Our target was an acyl-CoA hydrolase from Eubacteriales, or possibly one domain of it. Its site was a stretch of strands and loops beside a helix. Every structure here was modeled, so each effect on binding is a prediction, not a measurement.

The target sequence: MKKYYATHLVKSEDLNHHGTLFAARTASWFVESAFIAAACEHGDPSEIVCRNIHGMSFRTPVRNGSVVRFTSRVVHTGSTSLMVHVEVSDELTGQLAVDGYLTFVTVYKETGEKHPHGIVLDEPEDAHEVAEREGAQRLRAGL

The starting design, a 72-residue minibinder: MTKEEGQAIFEKYAKRYEKLRKKLRKLAREFQRAIRNGDSLEKRLRVLRKMAKVNNKMDKIVQKILEELMNN

Computed backbone of the complex, before any changes:
Amino acid sequence: MKKYYATHLVKSEDLNHHGTLFAARTASWFVESAFIAAACEHGDPSEIVCRNIHGMSFRTPVRNGSVVRFTSRVVHTGSTSLMVHVEVSDELTGQLAVDGYLTFVTVYKETGEKHPHGIVLDEPEDAHEVAEREGAQRLRAGL
Amino acid sequence: MTKEEGQAIFEKYAKRYEKLRKKLRKLAREFQRAIRNGDSLEKRLRVLRKMAKVNNKMDKIVQKILEELMNN
């Protein structure tokens, strides 16, 4: 699936002594990045509703002055659902700092009723994409 | 709008965004060198302020993409 990117400087205002503000800021950037991927693949962003944030796995600390890259793509499709995987990597080293999955549903704007989107996954690009899709399937299986 | 139209909105800004990303990446390398070399707080803050200006331009591009997606 096509990758979508966003890059952010982590500033001191994005952090506090408990890390709470950074977590909220990261979640905002996660949803924004994932929404762009879902909306561009579907073509009608007014129909895209976030159903679930399946958590964020914080793997390494992100400090003031770090530059992070958000990479997102659709990794699972149901009839009315899209699952997006988001990876947050250090721009300089490529080290994975945070990752997580989000589920969006396609709905009619006026009624909020779910409807099929018709999106089909293409051939996975590499072993990394295969692993992302397997992670998505494990999350779906646990529902 | 269609999938092609949604993807075209994203691609419309792609070259400008990539130029800014490369500039921010250069400044990030400069910032990391300043830390390793034990450069003064003043010098490190000057680099960080340059990074913040580039980042603000990149944030504006993301907001433009979102606005155009939502308005089409």

The binder laid two helices across the target's strand from Y4 to L9, reaching helical residues E32 to E41 on one side, and V67, R69, E91 and L92 on the other. Each variant was built on the best design so far, which I'll call the incumbent.

We began with F to W at position 31 and L to F at position 48. Relative to the starting design, the pair was predicted to favor complex formation. W31, in the binder's first helix, lay against target G65 as the phenylalanine had. F48, in the second helix, kept leucine's contact with target L9 and also reached K11, whose long aliphatic stem can support a ring. Both changes were carried forward.

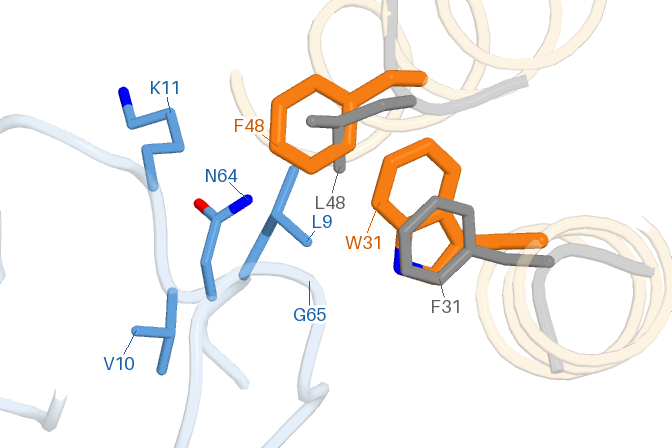
L to F at position 48 and F to W at position 31 near target L9, K11, N64 and G65, with old side chains gray, new ones orange and target residues blue. These views use one predicted model apiece and draw its polar contacts as dashes; the text goes by what most predictions agree on, which may be fewer bonds.

As for F to Y at position 10, the binder ended up binding far better in the model. The ring, in the first helix, still rested on target Y4 and I36, but now also touched K2 and made a hydrogen bond to the backbone of Y5. Tyrosine adds only a hydroxyl, so that bond was the likely source of the gain. This became the incumbent.

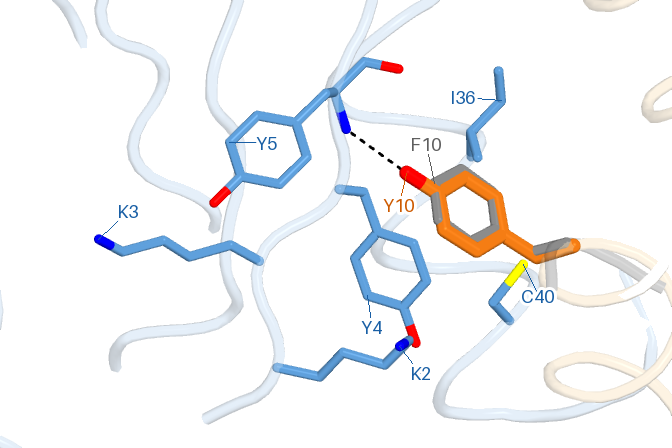
F to Y at position 10, with target K2, Y4, Y5 and I36.

With Q to I at position 7 and M to F at position 70 in place, the target was predicted to be engaged better than by the incumbent. I7 gave up glutamine's hydrogen bonds to target Y4 and E41, stayed against C40 and touched K2. At the end of the second helix, F70 covered target F35 as well as P45, both natural partners for an aromatic ring. Either change could have been responsible, and both were kept.

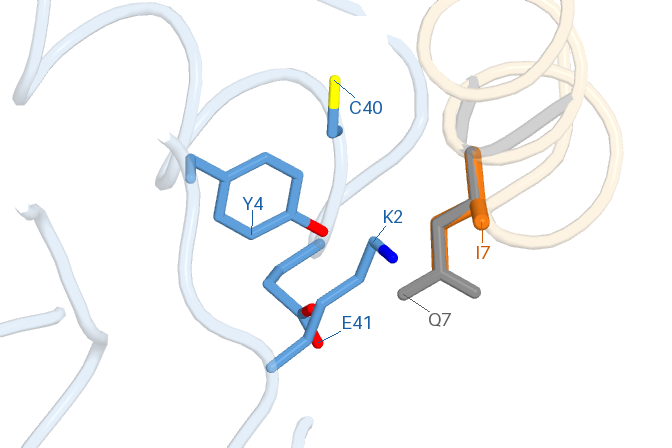
Q to I at position 7, with target K2, Y4, C40 and E41.

Next came A to L at position 28 and L to R at position 66, which the model suggested left affinity lower than before. L28 added target V67 to its contact with L92. R66 held on to target I36 but lost leucine's contacts with E32 and F35. A charge on that largely nonpolar patch may have been the cost, though it wasn't tested alone. The incumbent stayed.

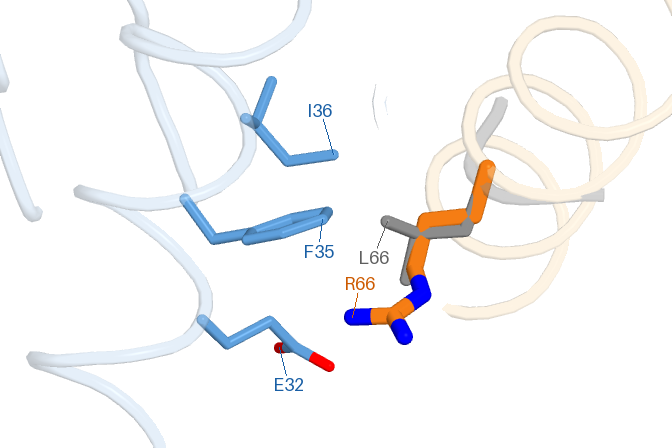
L to R at position 66, with target E32, F35 and I36.

Should L to W at position 24 and F to L at position 48 be made, the prediction ran, recognition of the target would deteriorate sharply. The complex could not be modeled reliably, so there were no new contacts to read. In the incumbent, L24 sat against target V67, where tryptophan may have been too bulky, and F48 spanned L9 and K11. Neither change was kept.

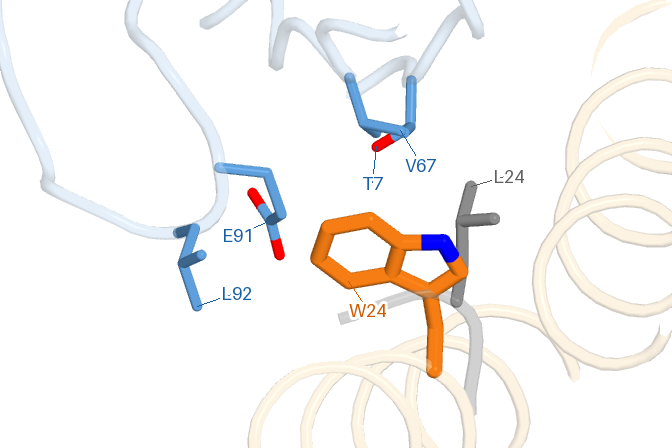
L to W at position 24, with target T7, V67, E91 and L92.

Relative to the incumbent, K to M at position 3 with N to H at position 55 seemed to leave predicted complex formation about the same. M3 still touched target E41 but could not form lysine's salt bridge. H55 kept asparagine's hydrogen bond to the backbone of target L9, and added packing and a hydrogen bond with H8. A loss and a gain may have cancelled, or neither mattered much. The incumbent was retained.

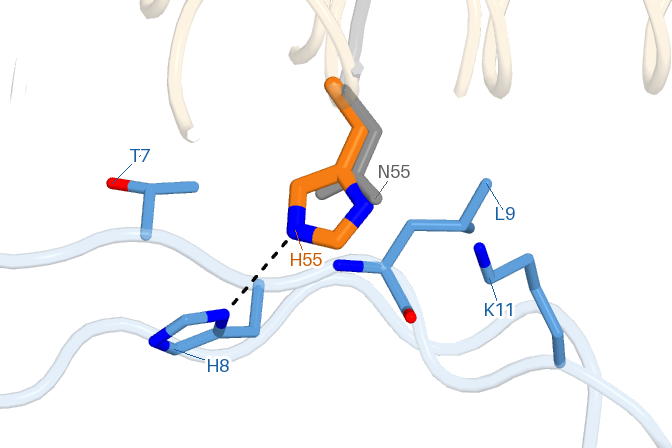
N to H at position 55, with target H8 and L9.

As for Y to R at position 10 and R to Y at position 21, the binder ended up binding far worse in the model. R10 lost the hydrogen bond to target Y5 and the contact with I36, and put a positive charge near K2. In the middle of the first helix, Y21 traded a salt bridge with target E91 for hydrogen bonds to R69 and E91. Given what tyrosine had brought, I would suspect position 10. Both changes were dropped.

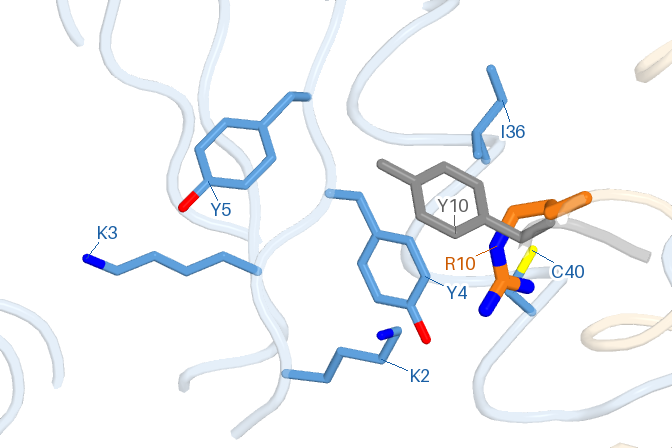
Y to R at position 10, with target K2, Y4, Y5 and I36.

With K to P at position 3 and F to M at position 70 in place, the target was predicted to be engaged worse than by the incumbent. P3 touched target E41 and H42 but had no charge for the salt bridge. M70 kept target P45 and let go of F35. Either loss could have mattered, and we kept neither change.

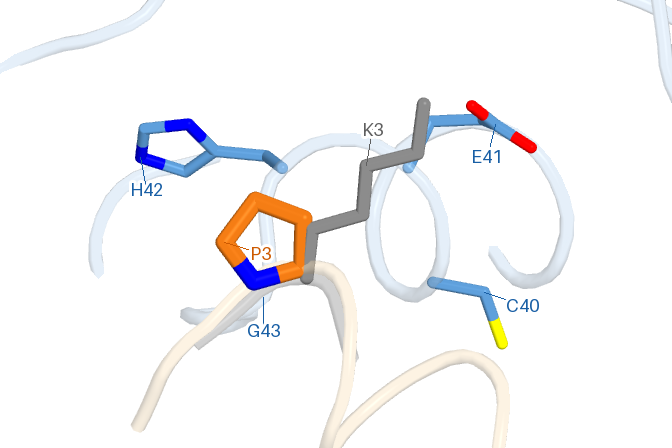
K to P at position 3, with target E41 and H42.

For Y to Q at position 10 with R to K at position 21, the model suggested affinity far lower than before, and gave no trustworthy arrangement of the complex. Lysine preserved the charge that had paired with target E91, whereas glutamine removed the ring that had rested on Y4. That again pointed toward position 10, without isolating it. The incumbent stood.

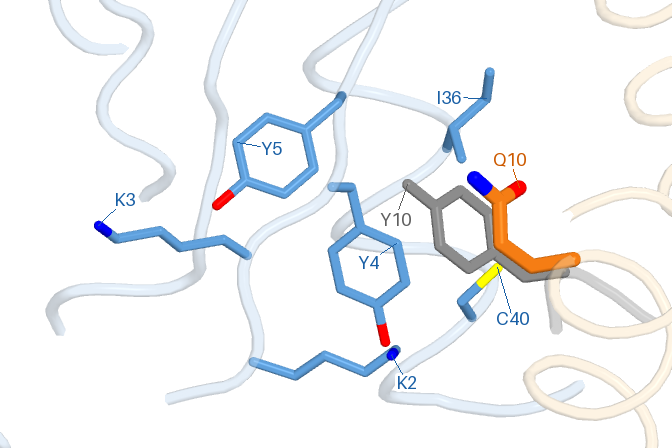
Y to Q at position 10, with target K2, Y4, Y5 and I36.

Should R to F at position 25 and R to N at position 29 be made, recognition was expected to deteriorate. F25 lay against target E91 and L92, but lost arginine's salt bridge and backbone hydrogen bond with E91. N29 still touched L92, while the binder's R21 lost its packing against R69 and E91. This acidic loop plausibly preferred a positive partner to a nonpolar ring. Both arginines stayed.

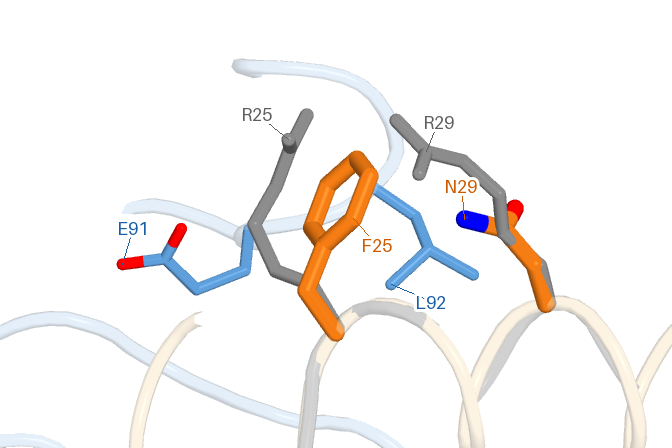
R to F at position 25 and R to N at position 29, with target E91 and L92.

Relative to the incumbent, L to M at position 69 appeared in the model to leave complex formation essentially unaffected. Near the end of the second helix, leucine had touched target C40, and the flexible methionine reached A39 and P45 too. The extra contact brought no evident benefit, so leucine remained.

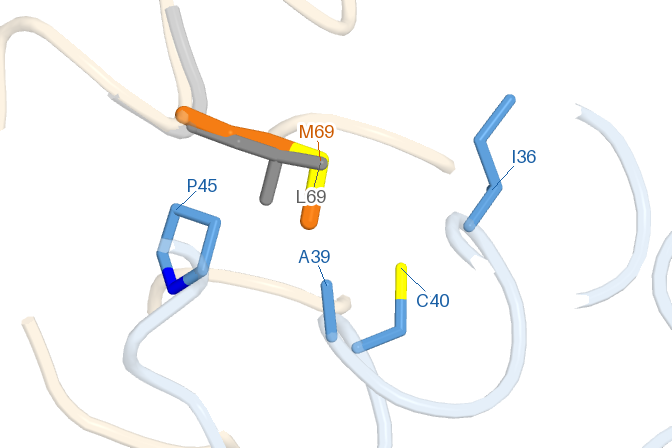
L to M at position 69, with target A39, C40 and P45.

As for G to L at position 6 and R to I at position 29, the binder's predicted binding ended up far worse. Glycine had only grazed target C40, while L6 pressed against C40, G43 and P45. I29 touched target L92, as arginine had. Nearby, the binder's M1, I7 and L69 lost contacts with target G43, K2 and C40 respectively, so leucine may have crowded this corner, although the contacts didn't settle the cause. The variant was set aside.

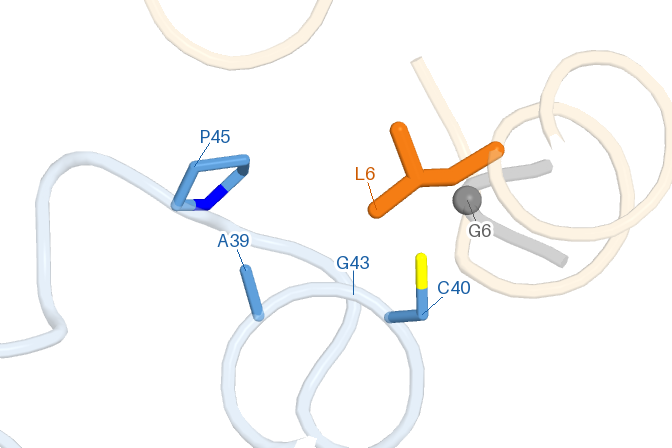
G to L at position 6, with target C40, G43 and P45.

With F to H at position 70 in place, the target was engaged worse than by the incumbent, according to the model. Phenylalanine had covered target F35 and P45, but histidine lost F35 and scarcely reached P45. This lone change suggested that the patch favored a nonpolar ring over a smaller, polar one. F70 stayed.

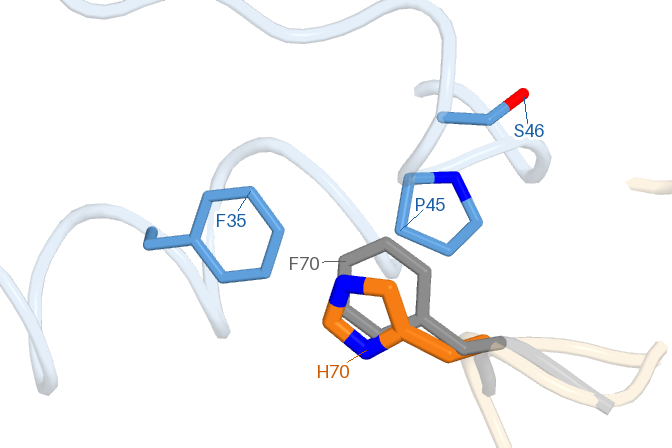
F to H at position 70, with target F35 and P45.

The model suggested that F to L at position 48, now on its own, left affinity lower than before. Leucine kept target L9 but fell short of K11, which supported a real contribution from the ring. The drop was milder than when W24 accompanied it, implying that the tryptophan had done harm of its own. We kept F48.

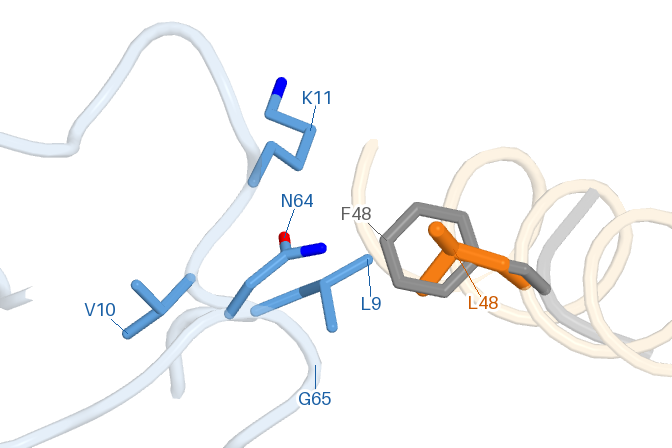
F to L at position 48, with target L9 and K11.

Should R to T at position 21 and L to F at position 24 be made, recognition was predicted to deteriorate greatly. The short T21 touched target E91 but lost the salt bridge and the contact with R69. F24 spread beyond target V67 onto T7, H8 and L9, while the binder's R25 lost its backbone hydrogen bond to E91 and came near R69's like charge. An oversized ring, a shortened neighbor or both could have been responsible. The incumbent held.

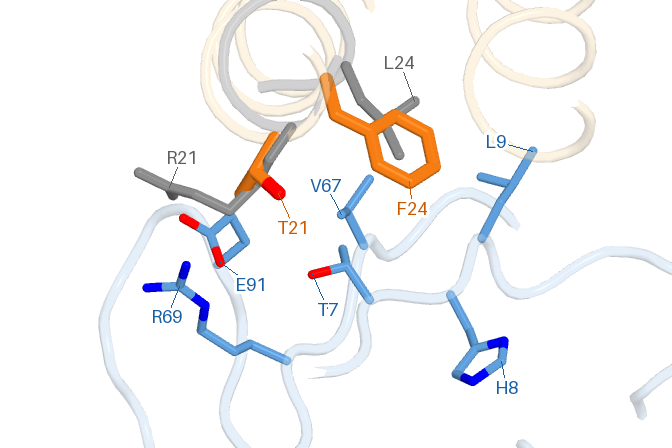
R to T at position 21 and L to F at position 24, with target T7, L9, V67, R69 and E91.

For K to R at position 3 with R to H at position 21, the model suggested affinity higher than before. R3 preserved the salt bridge to target E41. H21 gave up the one to E91, but hydrogen-bonded to T7 and E91 and still lay against R69, no longer bringing arginine's positive charge next to it. That relief may have helped, though the two changes were never separated. Both were carried forward.

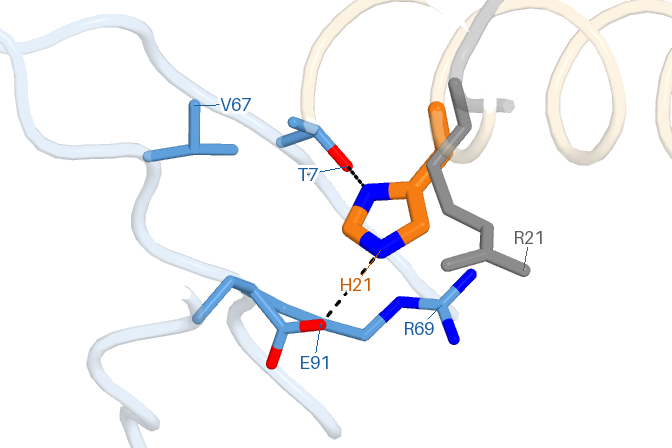
R to H at position 21, with target T7, R69 and E91.

That variant was the best overall, with a confidently modeled interface and predicted binding far better than the start's. It carried R3, I7, Y10, H21, W31, F48 and F70.

The final sequence: MTREEGIAIYEKYAKRYEKLHKKLRKLAREWQRAIRNGDSLEKRLRVFRKMAKVNNKMDKIVQKILEELFNN

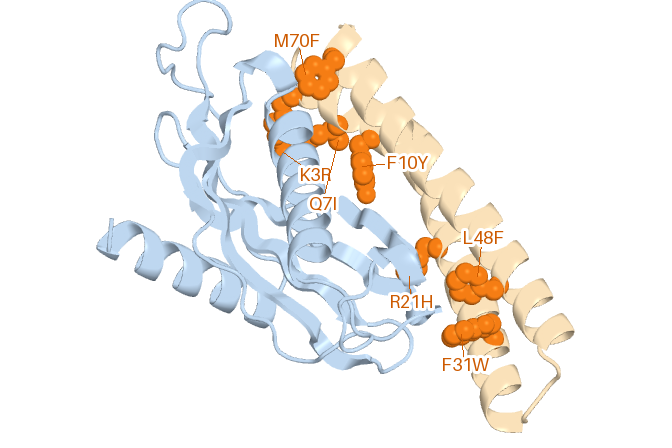
The whole final complex, with the target pale blue, the binder pale orange and side chains that differ from the start as orange spheres.

So what did this target want? The predictions most clearly favored tyrosine at binder position 10, resting on target Y4 and bonding to the backbone of Y5. They also favored phenylalanine at 48, across target L9 and K11, and at 70, across F35 and P45. Throughout, binder Y17 and N55 anchored the best designs to the backbone of target T7 and L9.

With less certainty, because the changes came in pairs, they favored positive side chains at binder positions 3 and 25, facing target E41 and E91, histidine at 21 beside R69, and leucine at 24 and 66. I7 and W31 came along in improved variants without being tested alone.

The predictions argued against giving up the rings at binder positions 10, 48 and 70 and, more tentatively, against bulk at 6 or 24 and a charge at 66. Touching more of the target was not in itself enough to improve predicted binding.